Client: The target is a winged helix-turn-helix transcriptional regulator from Nitrososphaera, and the sequence may be only one domain of it. The binder is a nanobody. What surface does it cover?

Consultant: It covers a mostly helical face. Nonpolar side chains (leucine, tryptophan, phenylalanine, methionine) form a greasy patch, a lysine and a glutamate add opposite charges, and a loop with a tyrosine and a proline lines one edge. Every verdict on binding here is drawn from the interfaces of modelled structures, so poses and outcomes alike are computed, not measured.

Client: These are the two chains, each numbered sequentially from its first residue, not by an antibody scheme.
Target: MKRDRRNFYPSLRVISKILRILLENPTITRTDLCQKAGLNYSRFLNHLDWLGQKGIIELKLDSCRVVVTLTKNGREFTMMLNQNNIR
Starting nanobody, the first parent: QVQLQESGGGLVQAGGSLRLSCAASRSISNVLMMNWYRQPPGMQRELVATITSGGNTNYADSVKGRFTISRDRARNTVYLQMNSLKPEDTGVYYCNAEAINRPEYYIYSYWGQGTQVTVSS

Predicted complex (target, then binder):
């Protein structure tokens, strides 16, 4: 079996939406993030996994909950994406 | 289609240095980032270093101050300079590029086949 995970292509629109929510919500659970993004959970998890593998987000323990947060690299990536006007 | 090819791996004594190269078969349009990952024996692949299209760099804590990522756009090549190597740096090192696929605006991943780095104690 070829590496079937290589067929996942993140949507730039979905990535941008997730990153905007994370900028506005510094500590948010996966469930709340998915809900605010309005995404199918399977698609959401694939995008979240991609973001984690690229070091853009990380999972942290906050009190008794696991939350999603932007890393320093993730904040820089978000700013580059906004600044890098793709024409 | 773009192909990434790593080179420069090998066997080196602890404290030594290696320079990995990752050549793209042709220029990649709309690059967001170029990355180096490594997979230690029996472990999951982990991100080592990132360089964004804007030139910002980031490193895993385990390699900060020892590894340097750089890019030569004219040669379509990304480098990883690895200094002060430790046995725990042993693994297969993979080059990765993430680029926007127009007009559909998907992010497309390019991966190399990997190059083995072995650091002897």
């Amino acid at each position: 079996m070829k590496r079937d995970r290589r067929n996942f292509y993140p949507s730039l629109r979905v990535i941008s939406k997730i990153l905007r929510i994370l900028l506005e919500n510094p500590t948010i659970t996966r469930t709340d993030l998915c809900q605010k993004a309005g995404l199918n959970y399977s698609r959401f998890l694939n995008h979240l996994d991609w973001l984690g593998q690229k070091g853009i987000i990380e999972l942290k323990l906050d009190s008794c909950r696991v939350v999603v947060t932007l890393t320093k690299n993730g904040r820089e990536f978000t700013m580059m994406l906004n600044q890098n006007n793709i024409r | 289609q773009v192909q990434l090819q790593e080179s420069g791996g090998g066997l080196v004594q602890a404290g030594g240095s290696l320079r990995l190269s990752c050549a793209a078969s042709r220029s990649i349009s709309n690059v967001l980032m170029m990355n180096w990952y490594r997979q230690p024996p029996g472990m999951q692949r982990e991100l080592v270093a990132t360089i964004t299209s804007g030139g910002n760099t980031n490193y895993a804590d385990s390699v900060k101050g020892r590894f340097t990522i750089s890019r030569d756009r004219a040669r379509n090549t990304v480098y990883l300079q690895m200094n002060s190597l430790k046995p725990e740096d042993t693994g297969v090192y993979y080059c990765n590029a993430e680029a926007i696929n127009r007009p559909e605006y998907y992010i497309y991943s390019y991966w190399g086949q990997g190059t083995q780095v072995t650091v002897s104690s």

Client: Which contacts does this parent make?

Consultant: CDR1 places L32 and M33 by target F77, with M80 and K54 close by. In CDR2, T52 meets target M80 and N58 hydrogen-bonds to target N73 and E76. CDR3 does the most: E98 forms a salt bridge with target K54 and packs on W50, while residues 105 to 108 run along target Y9 to L12. From the framework, Y37 bonds to target Q53 and K54.

Client: Take two neighbours in CDR3 first, Y106N with I107L. What happens?

Consultant: The predicted effect of this variant is negative, so the parent stays. Y106 packs on target Y9 and S11, whereas N106 only grazes L12. L107 still packs on target P10 and W50 and adds L12, but the backbone hydrogen bond between residue 107 and P10 is gone, as is the one between Y105 and L12. The pose also shifts. A likely factor is that small, polar asparagine offers this loop less nonpolar surface than tyrosine, though the swaps came as a pair.

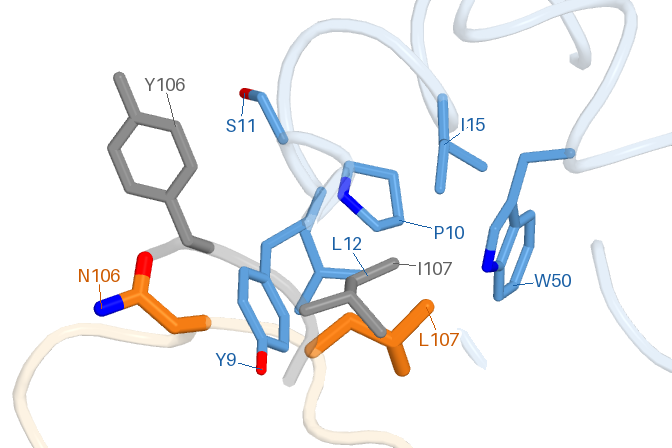
Y106N and I107L beside target Y9, P10, S11, L12, I15 and W50, with the old side chains in gray, the new ones in orange and the target in blue. Throughout, dashed lines are the polar contacts of just the one model drawn; the description keeps to bonds found in a majority of the models.

Client: What about N58Q in CDR2 with R102W in CDR3?

Consultant: Negative again, by prediction, and the parent is unchanged. N58 bonds to target N73 and E76. Q58 still packs on N73 and its side chain bonds to that residue's backbone, but it no longer bonds to E76. Residue 102 has no steady target contact as arginine or as tryptophan. The lost E76 bond may matter, but the contacts explain the result only in part, and the pair can't be split.

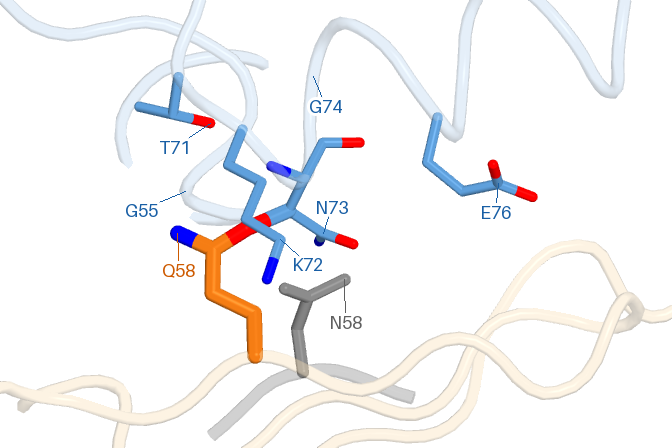
N58Q in CDR2, with target G55, T71, K72, N73, G74 and E76 drawn.

Client: Now N56K in CDR2 and Y106L in CDR3, together.

Consultant: Here the predicted effect is positive, and both swaps carry forward into a new parent. The contacts change remarkably little. L106 packs on target Y9 and S11 just as Y106 does, and K56, like N56, makes only slight contact with target E76. Lysine does bring a positive charge near an acidic residue, which may help, but the contacts don't show which swap matters more.

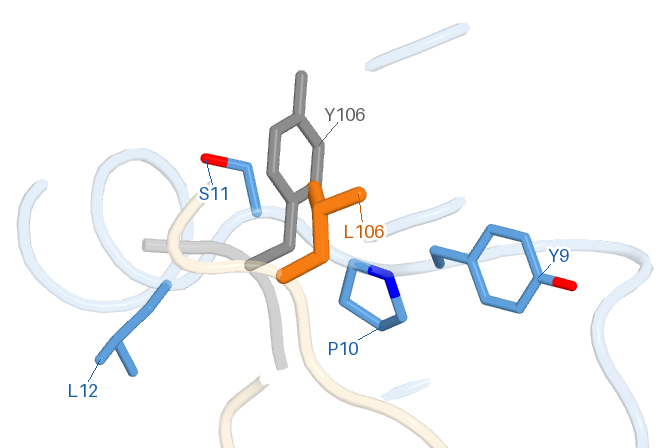
Y106L in CDR3 against target Y9, P10, S11 and L12.

Client: On that parent, G54N in CDR2?

Consultant: Positive, as predicted, and this swap is alone, so the credit is its own. N54 joins the parent. G54 has no side chain and merely brushes target M80, whereas N54 packs on it. Elsewhere, I107 picks up packing on target L12. The simplest inference is that a modest side chain adds contact where glycine leaves a gap.

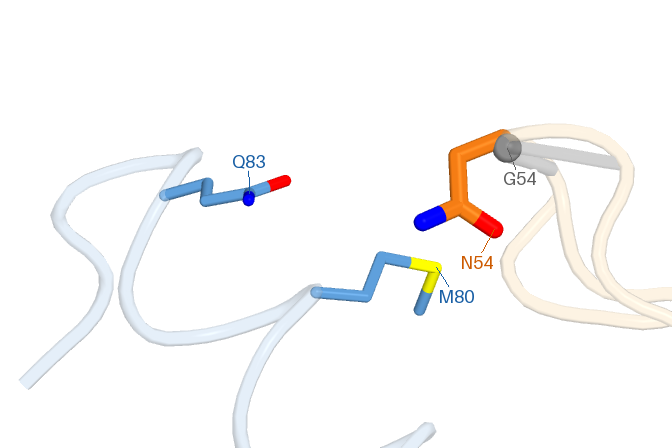
G54N in CDR2, facing target M80 and Q83.

Client: Then CDR1, with L32K and M33F in one variant.

Consultant: The predicted effect is strongly negative, and the parent keeps L32 and M33. L32 packs on target F77 and M80; K32 gives up both and just reaches N84. F33 holds on to target K54 and F77 and adds W50. The pose shifts, and Y37 loses its bonds to target Q53 and K54, though K56 gains a salt bridge with E76. A charged lysine is probably a poor replacement for leucine on a greasy patch, but M33F can't be judged separately.

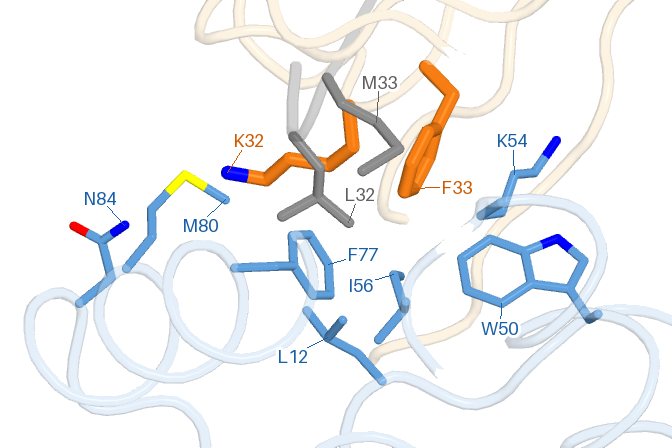
L32K and M33F in CDR1, with target L12, W50, K54, I56, F77, M80 and N84.

Client: E98Q in CDR3, on its own?

Consultant: Strongly negative in the predictions, so E98 stays. In the parent, E98 packs on target W50 and K54 and forms a salt bridge with K54. Q98 keeps only the packing on K54. Glutamine is nearly the same size as glutamate but carries no charge, so the lost charge pairing with target K54 is the likeliest reason.

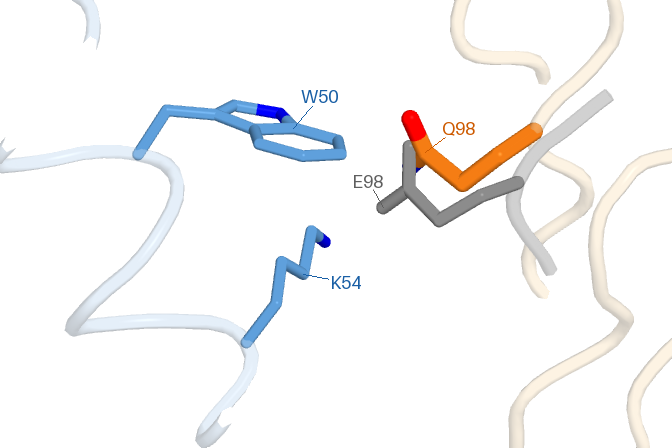
E98Q in CDR3, beside target W50 and K54.

Client: How does L106I with Y108W fare, both in CDR3?

Consultant: Its predicted effect is negative, leaving the parent as it was. L106 packs on target Y9 and S11; I106 keeps Y9 but trades S11 for P10. Residue 108 packs on target Y9 both before and after. Nothing here clearly accounts for the drop, and either swap could be responsible.

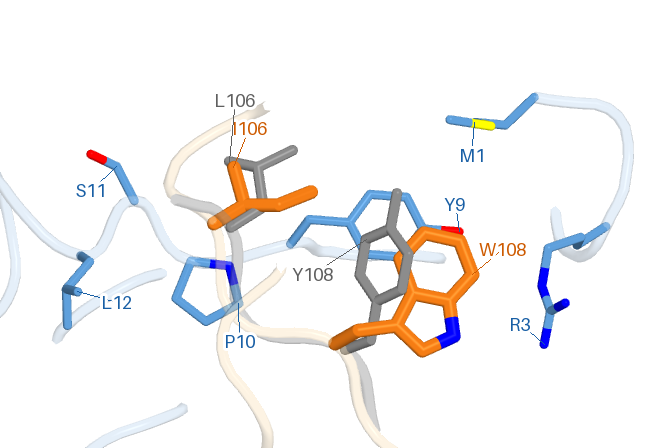
L106I and Y108W in CDR3, with target M1, R3, Y9, P10, S11 and L12 drawn.

Client: And Y105F with S109R?

Consultant: This variant also comes out negative by prediction, and neither swap is kept. Locally it looks sound: F105 retains the backbone hydrogen bond with target L12, packs on L12 and adds R13, while the side chain of R109 bonds to the backbone of target F8, where S109 only skims W50. The pose shifts, however. N96 loses its bond to target K54, Y37 its bond to the Q53 backbone, and N58 its packing on N73. Those losses may outweigh the local gains, but the contacts don't settle it.

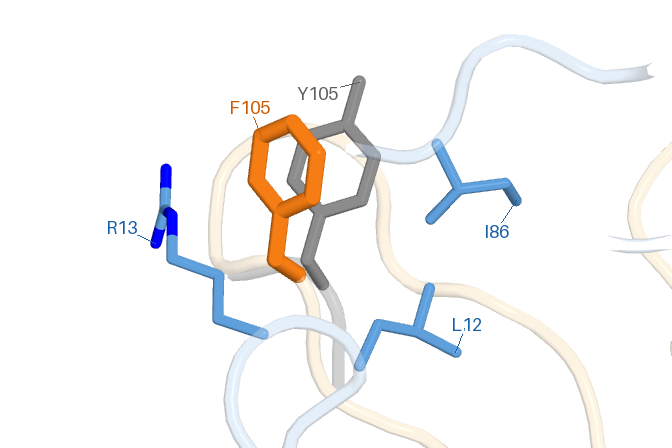
Y105F in CDR3, near target L12, R13 and I86.

Client: L32V in CDR1 together with E98F in CDR3?

Consultant: The prediction is strongly negative, and the parent stands. V32 still packs on target F77 and M80 and adds L81. F98 packs on target W50, K54 and F77, more neighbours than E98 has, yet the salt bridge with K54 is gone. The pose shifts and Y37 loses both its hydrogen bonds. As with E98Q, removing the negative charge opposite target K54 is a plausible cause, though L32V may contribute.

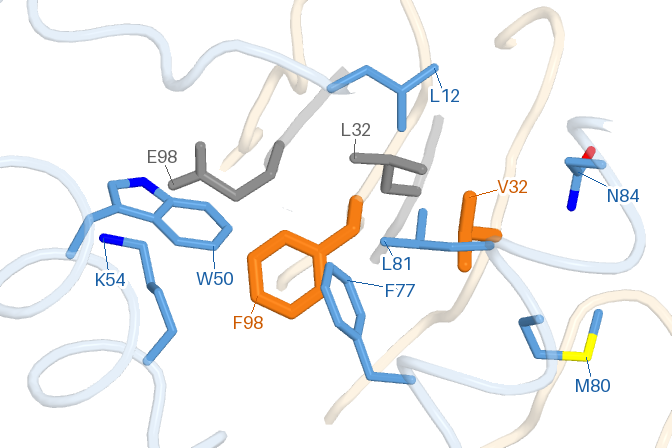
L32V and E98F around target L12, W50, K54, F77, M80, L81 and N84.

Client: What does N35S in CDR1 do alongside L106W in CDR3?

Consultant: Strongly negative is the predicted effect, so both positions revert. N35 makes only a marginal contact with target K54, and S35 makes none that lasts. L106 packs on target Y9 and S11, whereas W106 keeps S11 alone. Tryptophan may simply be too bulky for this spot, but the paired swap leaves that uncertain.

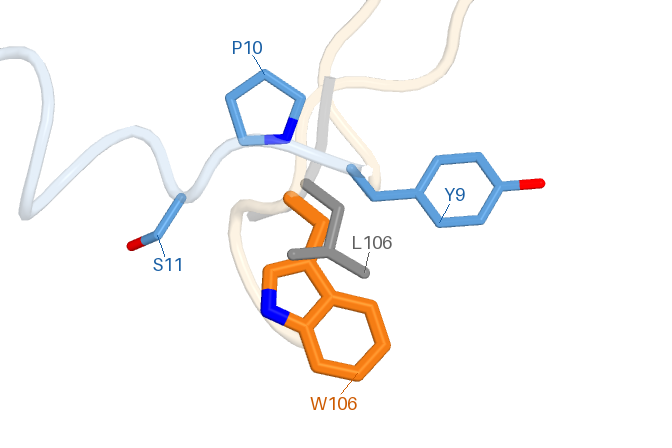
L106W in CDR3, facing target Y9, P10 and S11.

Client: Try L32I with N96E, one in CDR1 and one in CDR3.

Consultant: The predicted effect is negative, with no change to the parent, although the contacts look richer. I32 packs on target F77 and M80 and adds L81. N96 hydrogen-bonds to target K54, and E96 forms a salt bridge with it instead. K56 gains packing on E76, I100 on I86, and the side chain of Y105 bonds to the backbone of R87. None of this explains the decline; more contacts don't guarantee a better prediction.

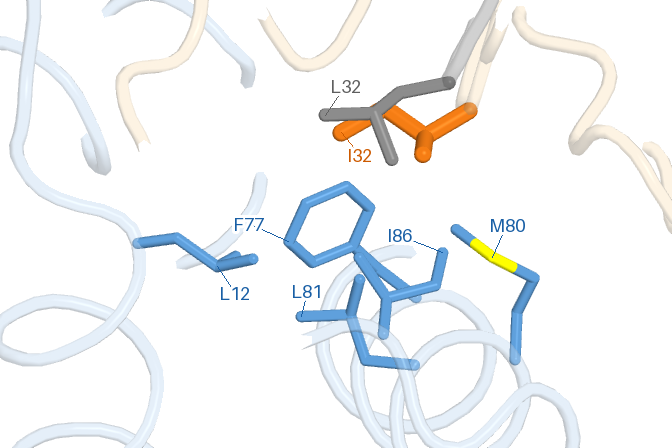
L32I in CDR1, with target L12, F77, M80, L81 and I86.

Client: What about N54K in CDR2 with Y108Q in CDR3?

Consultant: Negative, according to the predictions, and the parent keeps N54 and Y108. The binder's new lysine at 54 still packs on target M80 and adds a hydrogen bond to N84. At 108, tyrosine packs on target Y9 while glutamine hardly meets it. Losing an aromatic ring opposite Y9 is a reasonable suspect, but N54K hasn't been tested by itself.

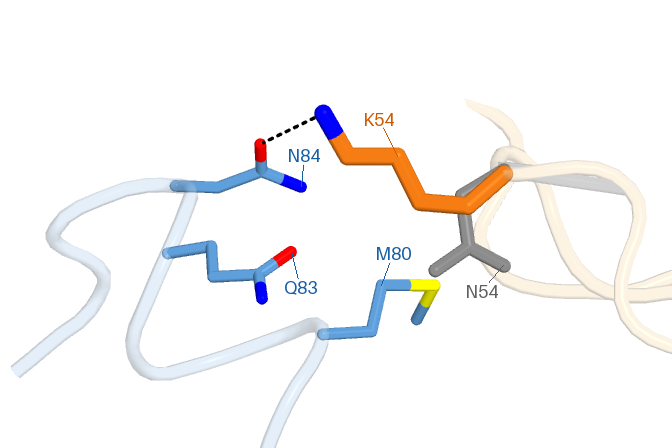
N54K in CDR2, with target M80, Q83 and N84.

Client: N96D alone?

Consultant: Essentially neutral: the predicted effect is neither positive nor negative, and the parent is retained. D96 replaces N96's hydrogen bond to target K54 with a salt bridge, and E98 gains a hydrogen bond to W50. Since E98 already pairs with K54, a second negative charge there may add little.

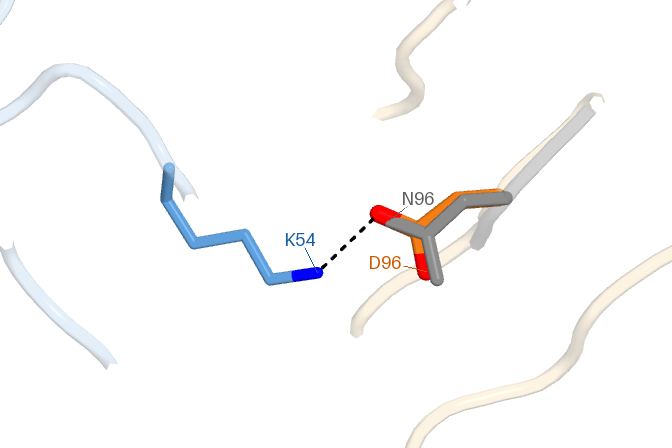
N96D in CDR3, beside target K54.

Client: And N58H in CDR2 with N96W in CDR3?

Consultant: The predicted effect is strongly negative, and the parent holds. In that parent, N58 bonds to and packs on target N73, and N96 bonds to target K54. The model doesn't place the variant reliably against the target, so there are no new contacts to interpret. Which swap does the damage, and how, stays open.

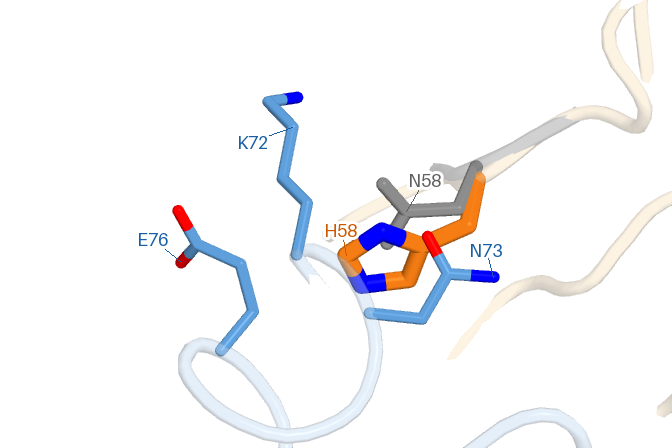
N58H laid onto the earlier design's pose, with target K72, N73 and E76.

Client: T52L in CDR2 with Y105G in CDR3?

Consultant: Positive by prediction, and both swaps enter the parent. T52 packs on target M80; L52 packs on E76 and F77 instead. G105 gives up the side-chain packing on target L12 but keeps the backbone hydrogen bond to it. Leucine's larger nonpolar side chain plausibly suits F77. How the benefit divides between the swaps is unknown.

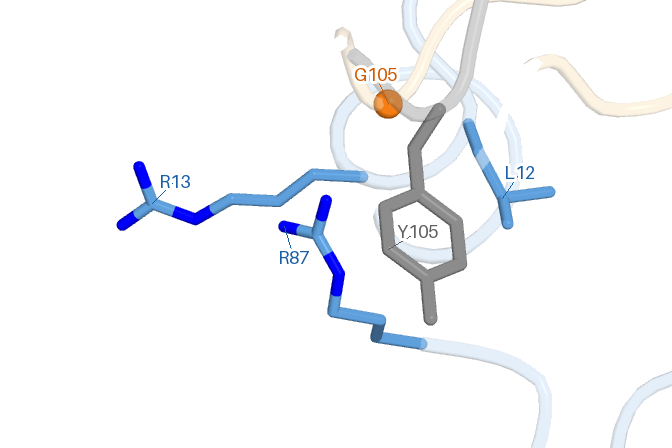
Y105G in CDR3, near target L12, R13 and R87.

Client: With those in place, M33T in CDR1 and K56H in CDR2?

Consultant: The variant is predicted to be negative, so M33 and K56 remain. M33 packs on target K54 and F77; T33 trades F77 for W50. K56 packs on target E76 and forms a salt bridge with it, while H56 bonds to and packs on both N73 and E76. The pose shifts, Y37 loses both its bonds and L32 its packing on M80. Threonine is smaller and more polar than methionine, which may weaken the hold on the greasy patch, but K56H could share the blame.

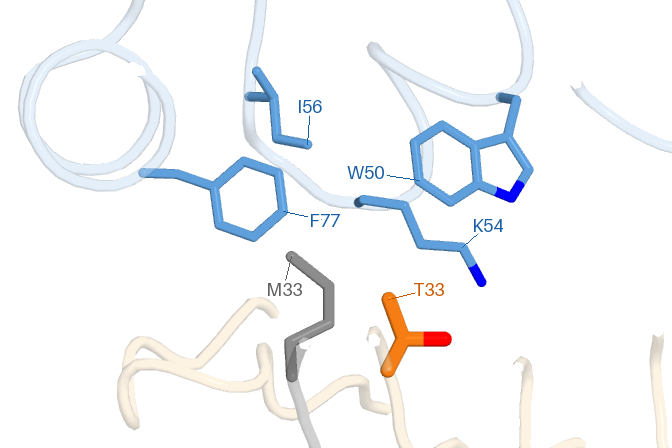
M33T in CDR1, with target W50, K54, I56 and F77 drawn.

Client: M33W, by itself?

Consultant: Negative in prediction, and this time the effect belongs to one swap; M33 stays. W33 packs on target K54 and F77 and adds I56, and L52 gains packing on M80. Against that, Y37 loses its bonds to target Q53 and K54, and N96 loses its bond to K54. The large ring probably costs more in neighbouring polar contacts than it gains in packing.

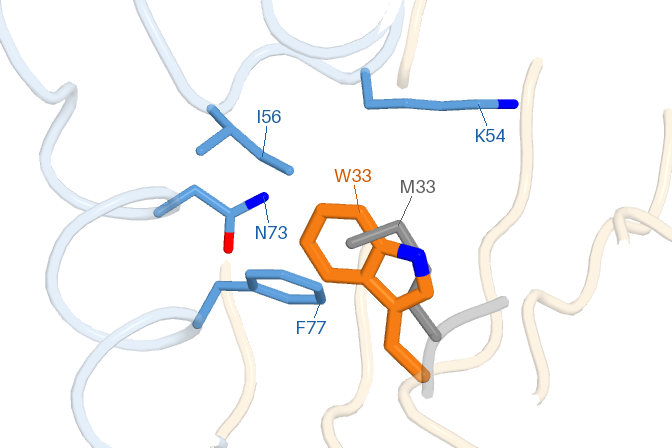
M33W in CDR1, among target K54, I56, N73 and F77.

Client: Next, S53W in CDR2 with E98L in CDR3.

Consultant: The predicted effect is strongly negative, and the parent is untouched. S53 lies at the edge of target M80 and N84; W53 packs on M80. L98 still packs on target W50 and K54, as E98 does, but without the salt bridge. M33, Y37 and N96 also lose contacts with K54. Loss of the acid is again the likely problem, though S53W isn't cleared.

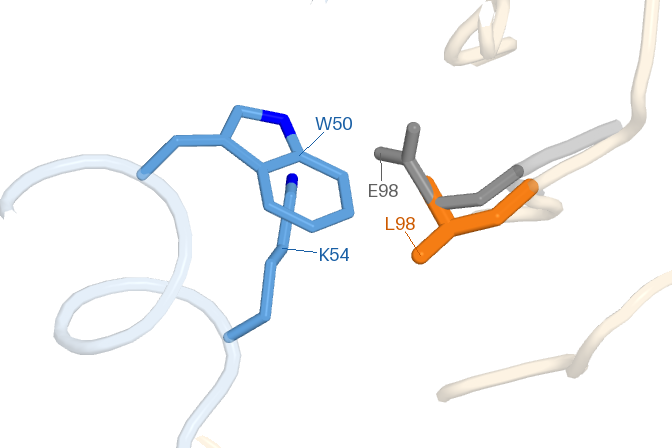
E98L in CDR3, against target W50 and K54.

Client: Y108F, alone?

Consultant: Neutral, with no meaningful predicted change, so the parent keeps Y108. Both tyrosine and phenylalanine pack on target Y9. The aromatic ring seems to be enough here, and the hydroxyl appears to add little.

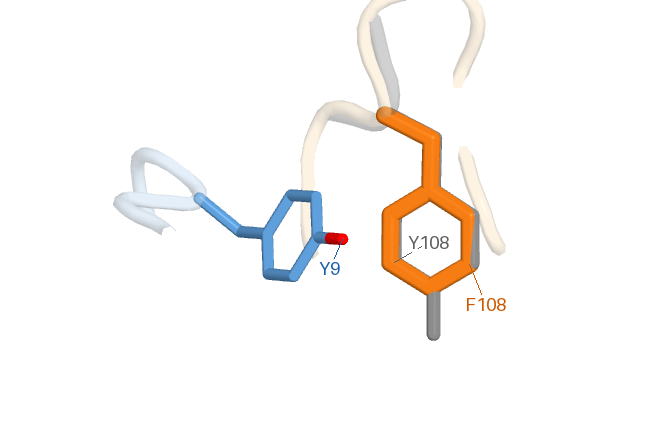
Y108F in CDR3, facing target Y9.

Client: Which design is best overall, then?

Consultant: The parent carrying N56K, Y106L, G54N, T52L and Y105G. Against the starting nanobody its predicted effect is strongly positive, though whether it really binds is unknown.
Best design: QVQLQESGGGLVQAGGSLRLSCAASRSISNVLMMNWYRQPPGMQRELVATILSNGKTNYADSVKGRFTISRDRARNTVYLQMNSLKPEDTGVYYCNAEAINRPEGLIYSYWGQGTQVTVSS

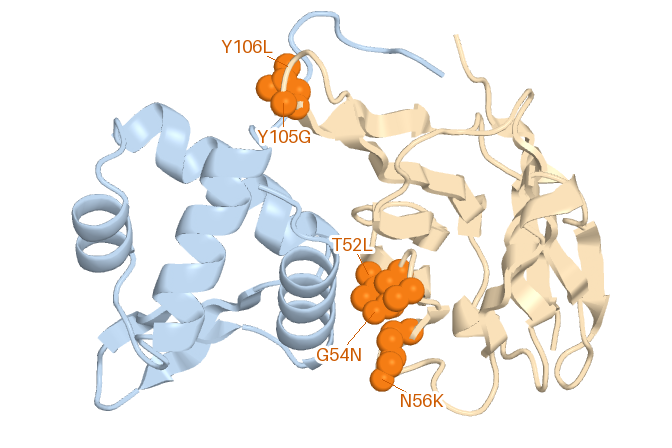
The whole complex, target in pale blue and binder in pale orange, with the side chains that differ from the start as orange spheres.

Client: So what does this target want from a binder?

Consultant: Above all, the predictions favor an acid at binder position 98, paired with target K54 and resting against W50. Glutamine alone is strongly negative there, and phenylalanine and leucine, each in a pair, fare no better. Beside it, position 96 suits a small polar or acidic residue: asparagine and aspartate come out level, while glutamate and tryptophan appear only in negative pairs.

Over target F77 and M80, the predictions favor nonpolar side chains of moderate size. L32 and M33 outlast every replacement tried, though only M33W is tested alone. L52 belongs to a positive pair, and N54 adds contact with M80 by itself. K56 suits the acidic E76, and N58 sits well on N73, with the caution that their replacements were all tried in pairs.

Along the loop at target Y9 to L12, leucine at 106 and an aromatic ring at 108 look best, with I107 kept between them on P10 and W50. At 105, glycine is enough to hold the backbone bond to L12.

What to avoid is losing the charge at 98, putting a charge at 32, and adding bulk without a clear need. Every variant that introduces a tryptophan is predicted negative, although only M33W isolates the effect. Extra contacts are a weak guide too, since several negative variants gain some, so it's worth checking whether the bonds from Y37 and N96 to target K54 survive a swap.